Binding of an antibody Fv to dihydroneopterin aldolase

The target is 7,8-dihydroneopterin aldolase from Chlamydia suis: MYRLDITDFRVWVSMGVTEQERHHAQPILVSVSLVFKEEPEACSSDEISDGVCYAALVSLIEKTLTSNPCALMERLAKVLLEKLEETLAGQVSRIDLRVSKERPPIPDLLGPVSFSIGREVL

The starting binder is an antibody Fv: VH: QVQLVQSGAEVKKPGSSVKVSCKASGGTFSKSVISWVRQAPGQGLEYLGEVQVVLGQTNYNKKFKGRVTITADKSTSTAYMELSSLRSEDTAVYYCARADLSEDDYFNSMEYWGQGTMVTVSS VL: DVVMTQSPLSLPVTLGQPASISCRSSQSLLYNGGITFLNWFQQRPGQSPRRLIYKLSNRASGVPDRFSGSGSGTDFTLKISRVEAEDVGVYYCMQDLQVPYTFGQGTKLEIK

Numbering runs sequentially along each chain. Binder residues are marked heavy or light, and unmarked residues are the target's. Every structure and binding effect described here is computed, not measured.

The site centres on the target helix running from A55 to S67. The heavy chain covers its largely nonpolar first half and reaches F9 and K83, while the light chain meets T66, S67 and the nearby W12. Both chains contact E62 and K63. Each round mutates the baseline, meaning the best design so far.

Round 1 makes heavy E50D + heavy Q57M. The glutamate forms a salt bridge with K63, and the glutamine rests on L60. What happens to predicted binding is that it falls sharply. The variant has no reliable placement on the target, so contacts cannot explain the loss.

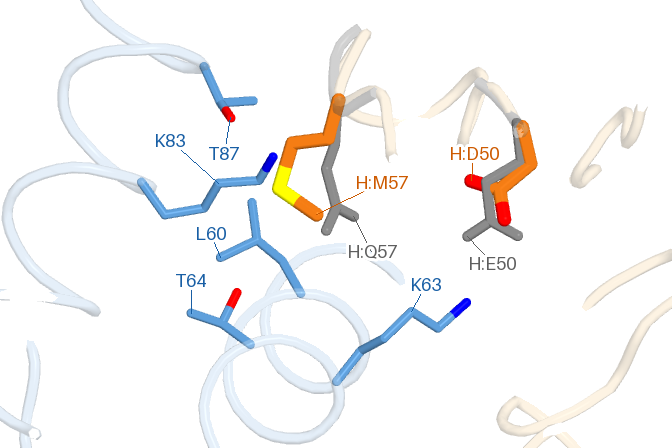
Heavy E50D + heavy Q57M laid onto the earlier pose near L60, K63 and K83, with old side chains gray, new ones orange and target residues blue. Here and below, any dashes link polar atoms that lie close in one sampled model; the text follows the consensus of the predictions, so the two can differ.

Round 2 makes heavy Q57F + light Y31L. The glutamine touches L60, while the tyrosine lies against W12 and E62 and hydrogen-bonds to both. If this pair is applied, binding is expected to rise, and it becomes the baseline. The phenylalanine spans L60, K63 and K83, plausibly using the lysines' hydrocarbon stems as nonpolar surface. The leucine still touches W12 but forms neither hydrogen bond. The two contributions cannot be separated.

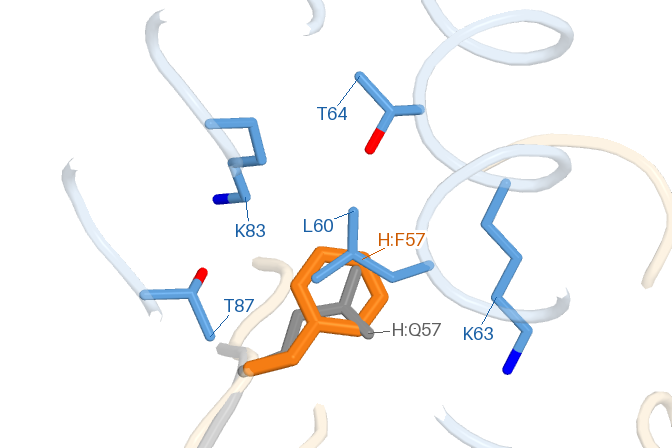
Heavy Q57F with L60, K63 and K83.

Round 3 makes heavy L55N + light L97N. The first leucine touches A56, and the second bonds to T66 through its backbone. Modelled affinity appears lower than the baseline's. The Fv docks differently, with heavy N55 at W12 and T66 and light N97 at Q20, which suggests that one or both leucines help hold the original pose.

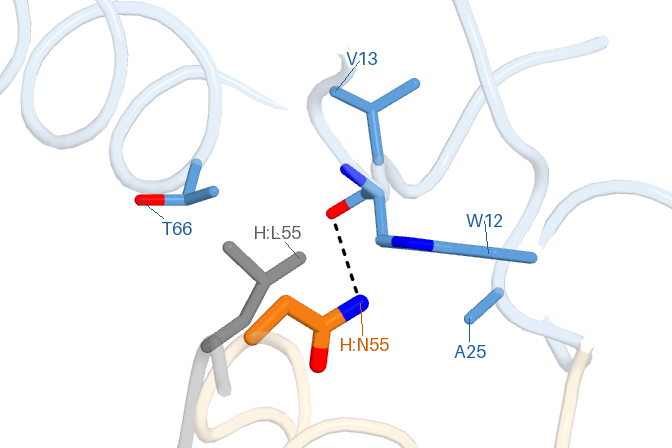
Heavy L55N near W12 and T66, with the old binder laid onto the new pose.

Round 4 makes light G33E + light Y101E. The glycine has no lasting contact, and the tyrosine hydrogen-bonds to K63. Predicted binding goes up, and both mutations are carried forward. Light E101 forms a salt bridge with K63, while light E33 finds no steady partner. Giving the lysine an opposite charge in place of a neutral hydroxyl is the likelier source of the gain.

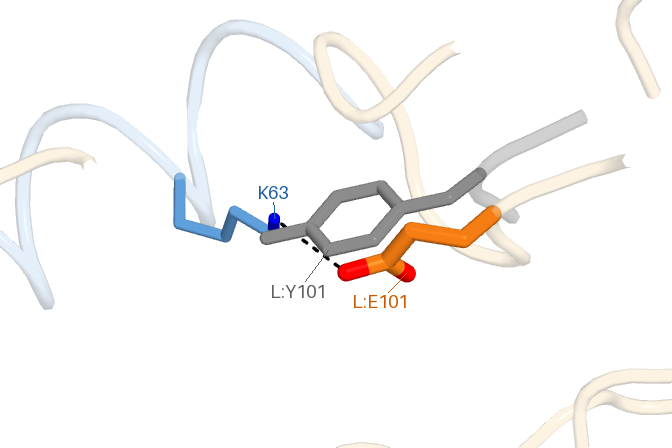
Light Y101E with K63.

Round 5 makes heavy G56Y + heavy F57D. The glycine grazes T87, and the phenylalanine covers L60, K63 and K83. With these applied, binding is expected to stay about level, so the baseline stands. Heavy Y56 still only grazes T87. Heavy D57 keeps L60 and forms a salt bridge with K83, which may make up for the missing ring.

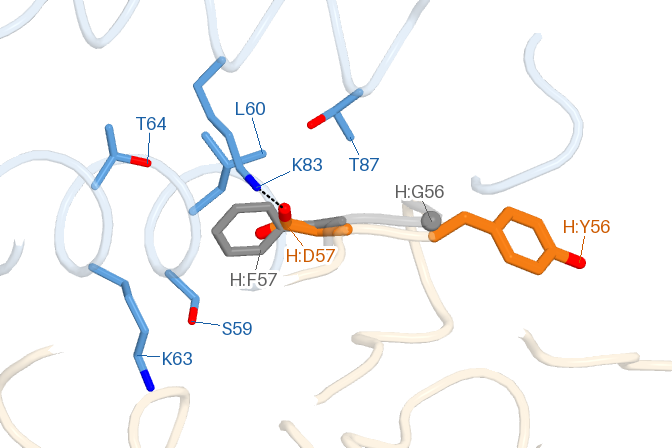
Heavy G56Y + heavy F57D with L60, K83 and T87.

Round 6 makes heavy V53T + light E101Y. The valine has no steady contact, and the glutamate pairs with K63. Computed affinity is lower than the baseline's. The threonine gains no partner, and the restored tyrosine hardly reaches K63. Together with round 4, this points to the salt bridge, although neither round changes it alone.

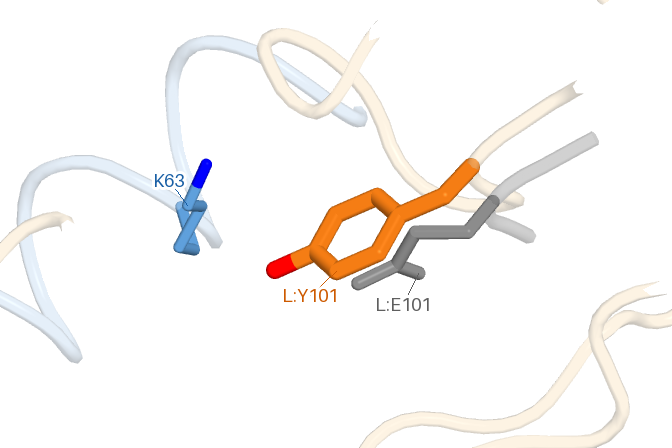
Light E101Y with K63.

Round 7 makes heavy V33T + heavy F57N, replacing a valine without a steady partner and the ring over L60, K63 and K83. What happens to predicted binding is that it stays roughly put, and the baseline is kept. The threonine remains unengaged. Heavy N57 touches L60 and hydrogen-bonds to K83, again suggesting that a polar link can stand in for aromatic packing.

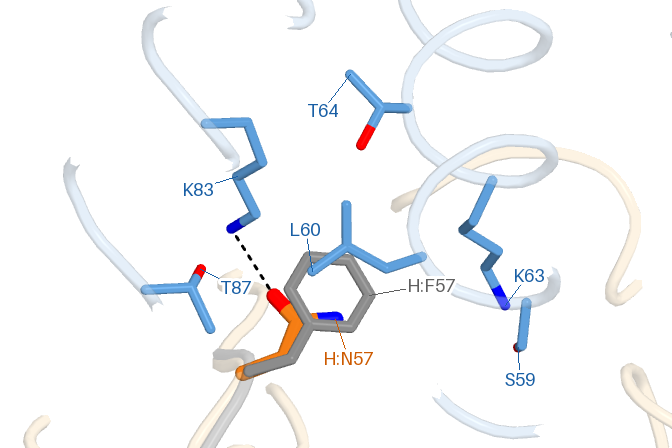
Heavy F57N with L60, K63 and K83.

Round 8 makes heavy K31V + light L31Y. In the baseline the lysine touches V52, and the leucine touches W12 and E62. If both are replaced, modelled binding goes up, giving a new baseline. Heavy V31 meets V52 as one nonpolar side chain against another. Light Y31 regains its hydrogen bond to the W12 backbone and lies against W12, E62 and T66. Either change could account for the gain.

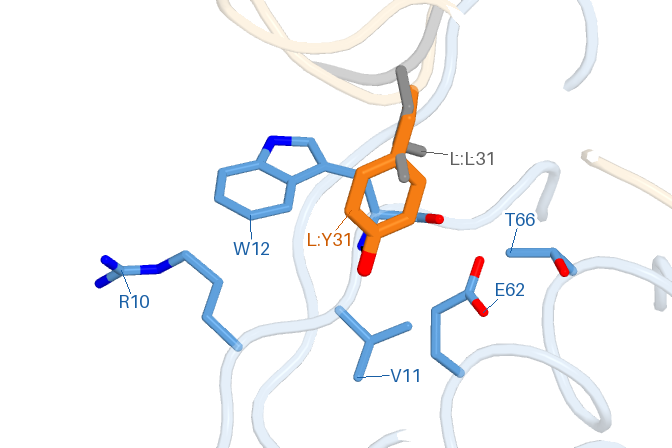
Light L31Y with W12, E62 and T66.

Round 9 makes light L97N + light V99H. The leucine touches T66 and the valine K63, while their backbones bond to T66 and S67 respectively. Predicted affinity comes out below the baseline's. The asparagine only brushes T66, and the histidine rests on S67. Both backbone bonds are gone, which probably loosens this loop's hold on the helix.

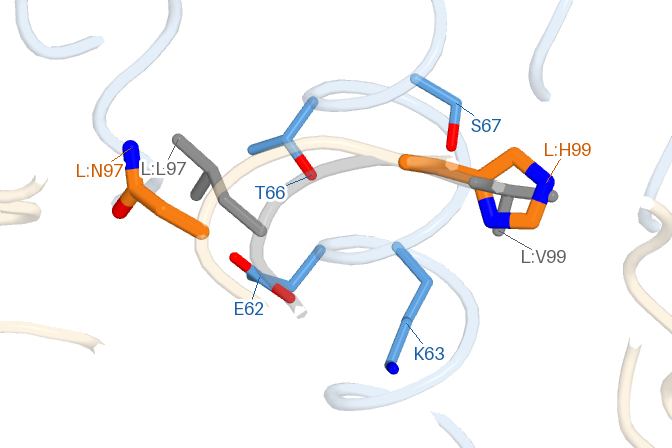
Light L97N + light V99H with K63, T66 and S67.

Round 10 makes heavy V31Y + heavy S102T. The valine sits against V52, and the serine grazes V52 and A55. Computed binding goes down. The tyrosine reaches C53 and I48, bonding to the latter's backbone, and the threonine just brushes A55. Heavy V54 and heavy L101 both lose A56, so the added bulk may unseat neighbouring loops.

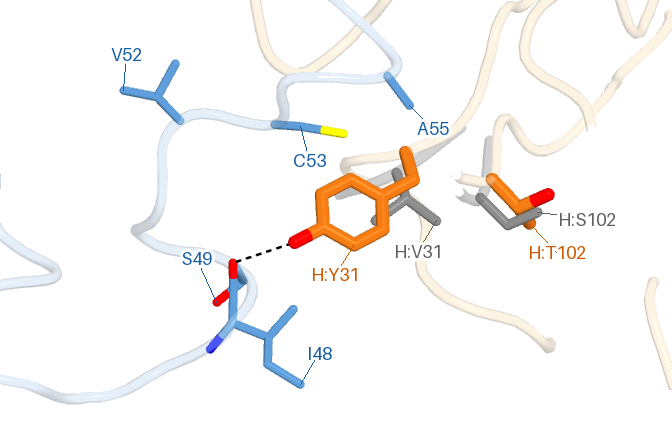
Heavy V31Y + heavy S102T with I48, V52, C53 and A55.

Round 11 makes heavy G56A + light L97D. The glycine skims T87, and the leucine holds T66 by packing and a backbone bond. If these are applied, binding is expected to drop steeply. The alanine likewise skims T87. Light D97 keeps the backbone bond but sets a negative charge beside E62. Repulsion is the probable cause, since even tyrosine at heavy 56 is tolerated in round 5.

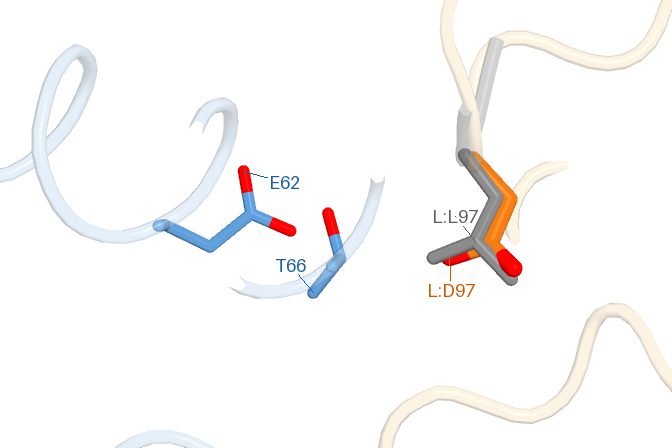
Light L97D with E62 and T66.

Round 12 makes heavy N59D + light N32Q. The first asparagine lightly touches K63 and K83, and the second rests on W12. Modelled affinity is far below the baseline's. Yet heavy D59 gains a salt bridge with K83, and light Q32 a hydrogen bond to W12. Heavy F57 loses K63, but the contacts do not explain so large a fall.

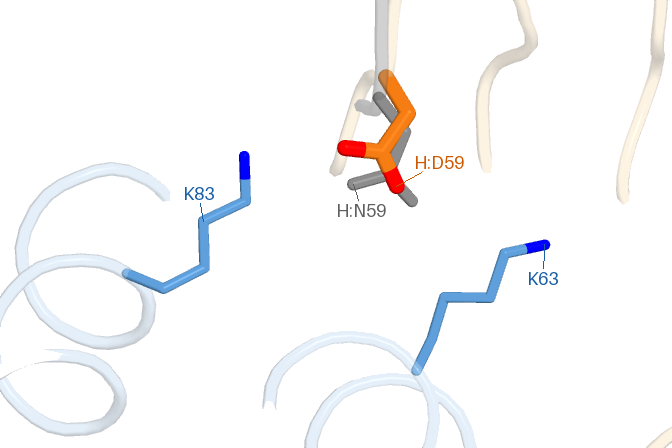
Heavy N59D with K63 and K83.

Round 13 makes heavy F107Y + light D96P. The phenylalanine lies against E62, and the aspartate's backbone bonds to K63. What happens to predicted binding is that it weakens. The proline preserves that bond, but the tyrosine scarcely meets E62 or K63. The extra hydroxyl may fit poorly, or the proline may stiffen its loop while removing a negative charge near K63.

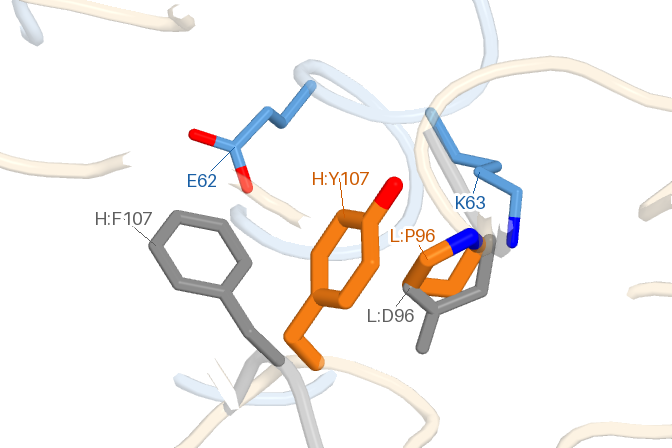
Heavy F107Y + light D96P with E62 and K63.

Round 14 makes heavy L101W + light Y31N. The leucine touches A56, and the tyrosine engages W12, E62 and T66. With this pair applied, binding is expected to decline. The pose shifts, the tryptophan settles on A55 and S59, and the asparagine retains only a faint contact with E62. Losing the ring against W12 and crowding the helix are both plausible costs.

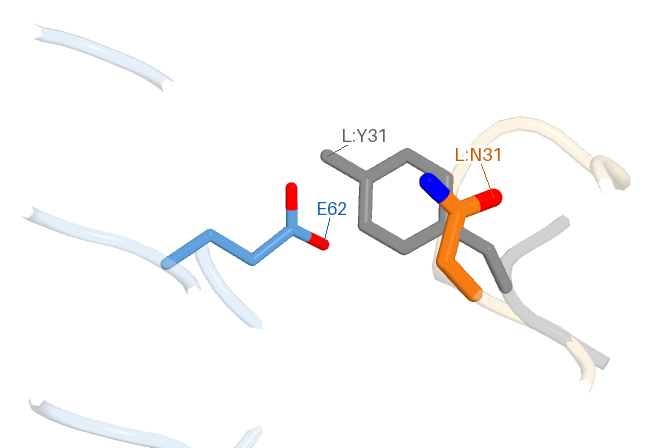
Light Y31N near E62, with the old binder laid onto the new pose.

Round 15 makes heavy F57Y + light D96S, changing the ring over L60, K63 and K83 and the aspartate whose backbone bonds to K63. Computed affinity seems much the same, and the baseline stays. Heavy Y57 touches L60 and T87 and hydrogen-bonds to S59, while the serine has no steady contact. Both changes may be mild, or they may offset each other.

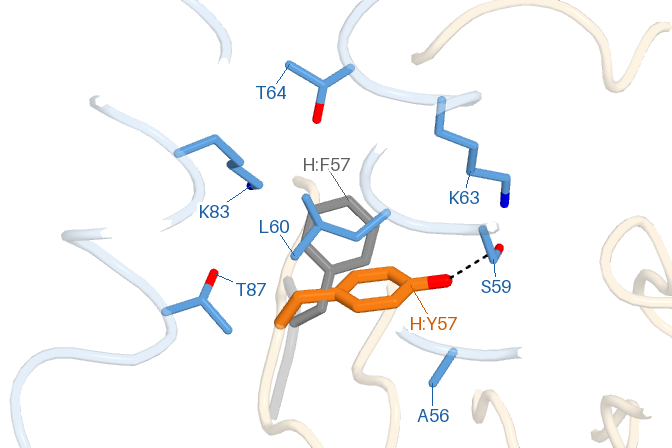
Heavy F57Y with S59, L60 and T87.

Round 16 makes heavy F57R + light L97M, replacing the same ring and the leucine on T66. Predicted binding falls a long way. The Fv adopts another pose, with the arginine bonding to S14 and the R22 backbone and the methionine on Q20. A positive charge is probably unwelcome beside K63 and K83, though losing the leucine may matter too.

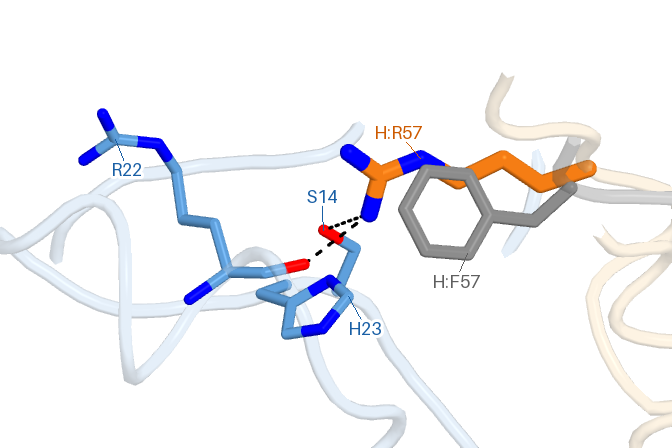
Heavy F57R near S14 and R22, with the old binder laid onto the new pose.

Round 17 makes heavy Q52F + heavy F57Y. The glutamine touches A56 and bonds to its backbone, and the phenylalanine covers L60, K63 and K83. If these are applied, modelled binding goes down. Heavy F52 lies on A56 and S59 but cannot make the hydrogen bond, while heavy Y57 keeps L60 and K83. Round 15 also loses that bond without a net penalty, so bulk at heavy 52 may be the greater problem.

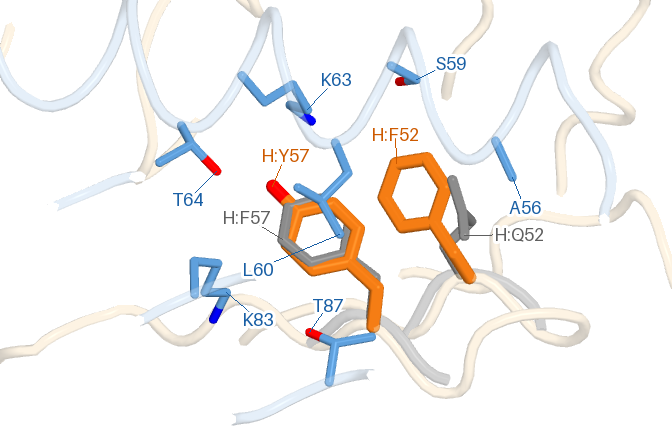
Heavy Q52F + heavy F57Y with A56, S59, L60 and K83.

The best design is the baseline from round 8, which differs from the start by heavy K31V + heavy Q57F + light G33E + light Y101E. It is predicted to bind far better than the starting Fv, with moderate confidence in the modelled interface.

Its sequence is: VH: QVQLVQSGAEVKKPGSSVKVSCKASGGTFSVSVISWVRQAPGQGLEYLGEVQVVLGFTNYNKKFKGRVTITADKSTSTAYMELSSLRSEDTAVYYCARADLSEDDYFNSMEYWGQGTMVTVSS VL: DVVMTQSPLSLPVTLGQPASISCRSSQSLLYNEGITFLNWFQQRPGQSPRRLIYKLSNRASGVPDRFSGSGSGTDFTLKISRVEAEDVGVYYCMQDLQVPETFGQGTKLEIK

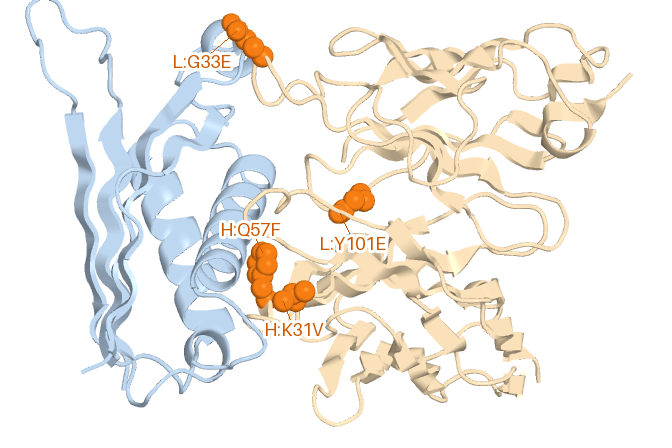
The final complex, with the target pale blue, the binder pale orange and side chains that differ from the start as orange spheres.

The predictions favor a binder that fits closely along the target helix and complements its charges. On the nonpolar stretch from V52 to L60, they favor modest aliphatic side chains at heavy 31, 55 and 101, with glutamine at heavy 52. Heavy Y106 lies across F9 and the helix, though its importance is untested. Heavy 57 covers L60 and can apparently be aromatic or a small polar partner for K83.

Farther along, the preferred arrangement has glutamate at light 101 facing K63, phenylalanine at heavy 107 against E62, and tyrosine at light 31 against W12, where leucine is also workable. Light L97 and light V99 hold the end of the helix, and every variant that replaces light L97 is predicted to bind less well.

Because the mutations come in pairs, these assignments remain inferences. The predictions argue against a negative charge at light 97 beside E62, a positive one at heavy 57 beside the lysines, and large rings at heavy 31, 52 or 101. They also strongly disfavor heavy E50D + heavy Q57M and heavy N59D + light N32Q, so neither a conservative substitution nor a new salt bridge can be assumed safe.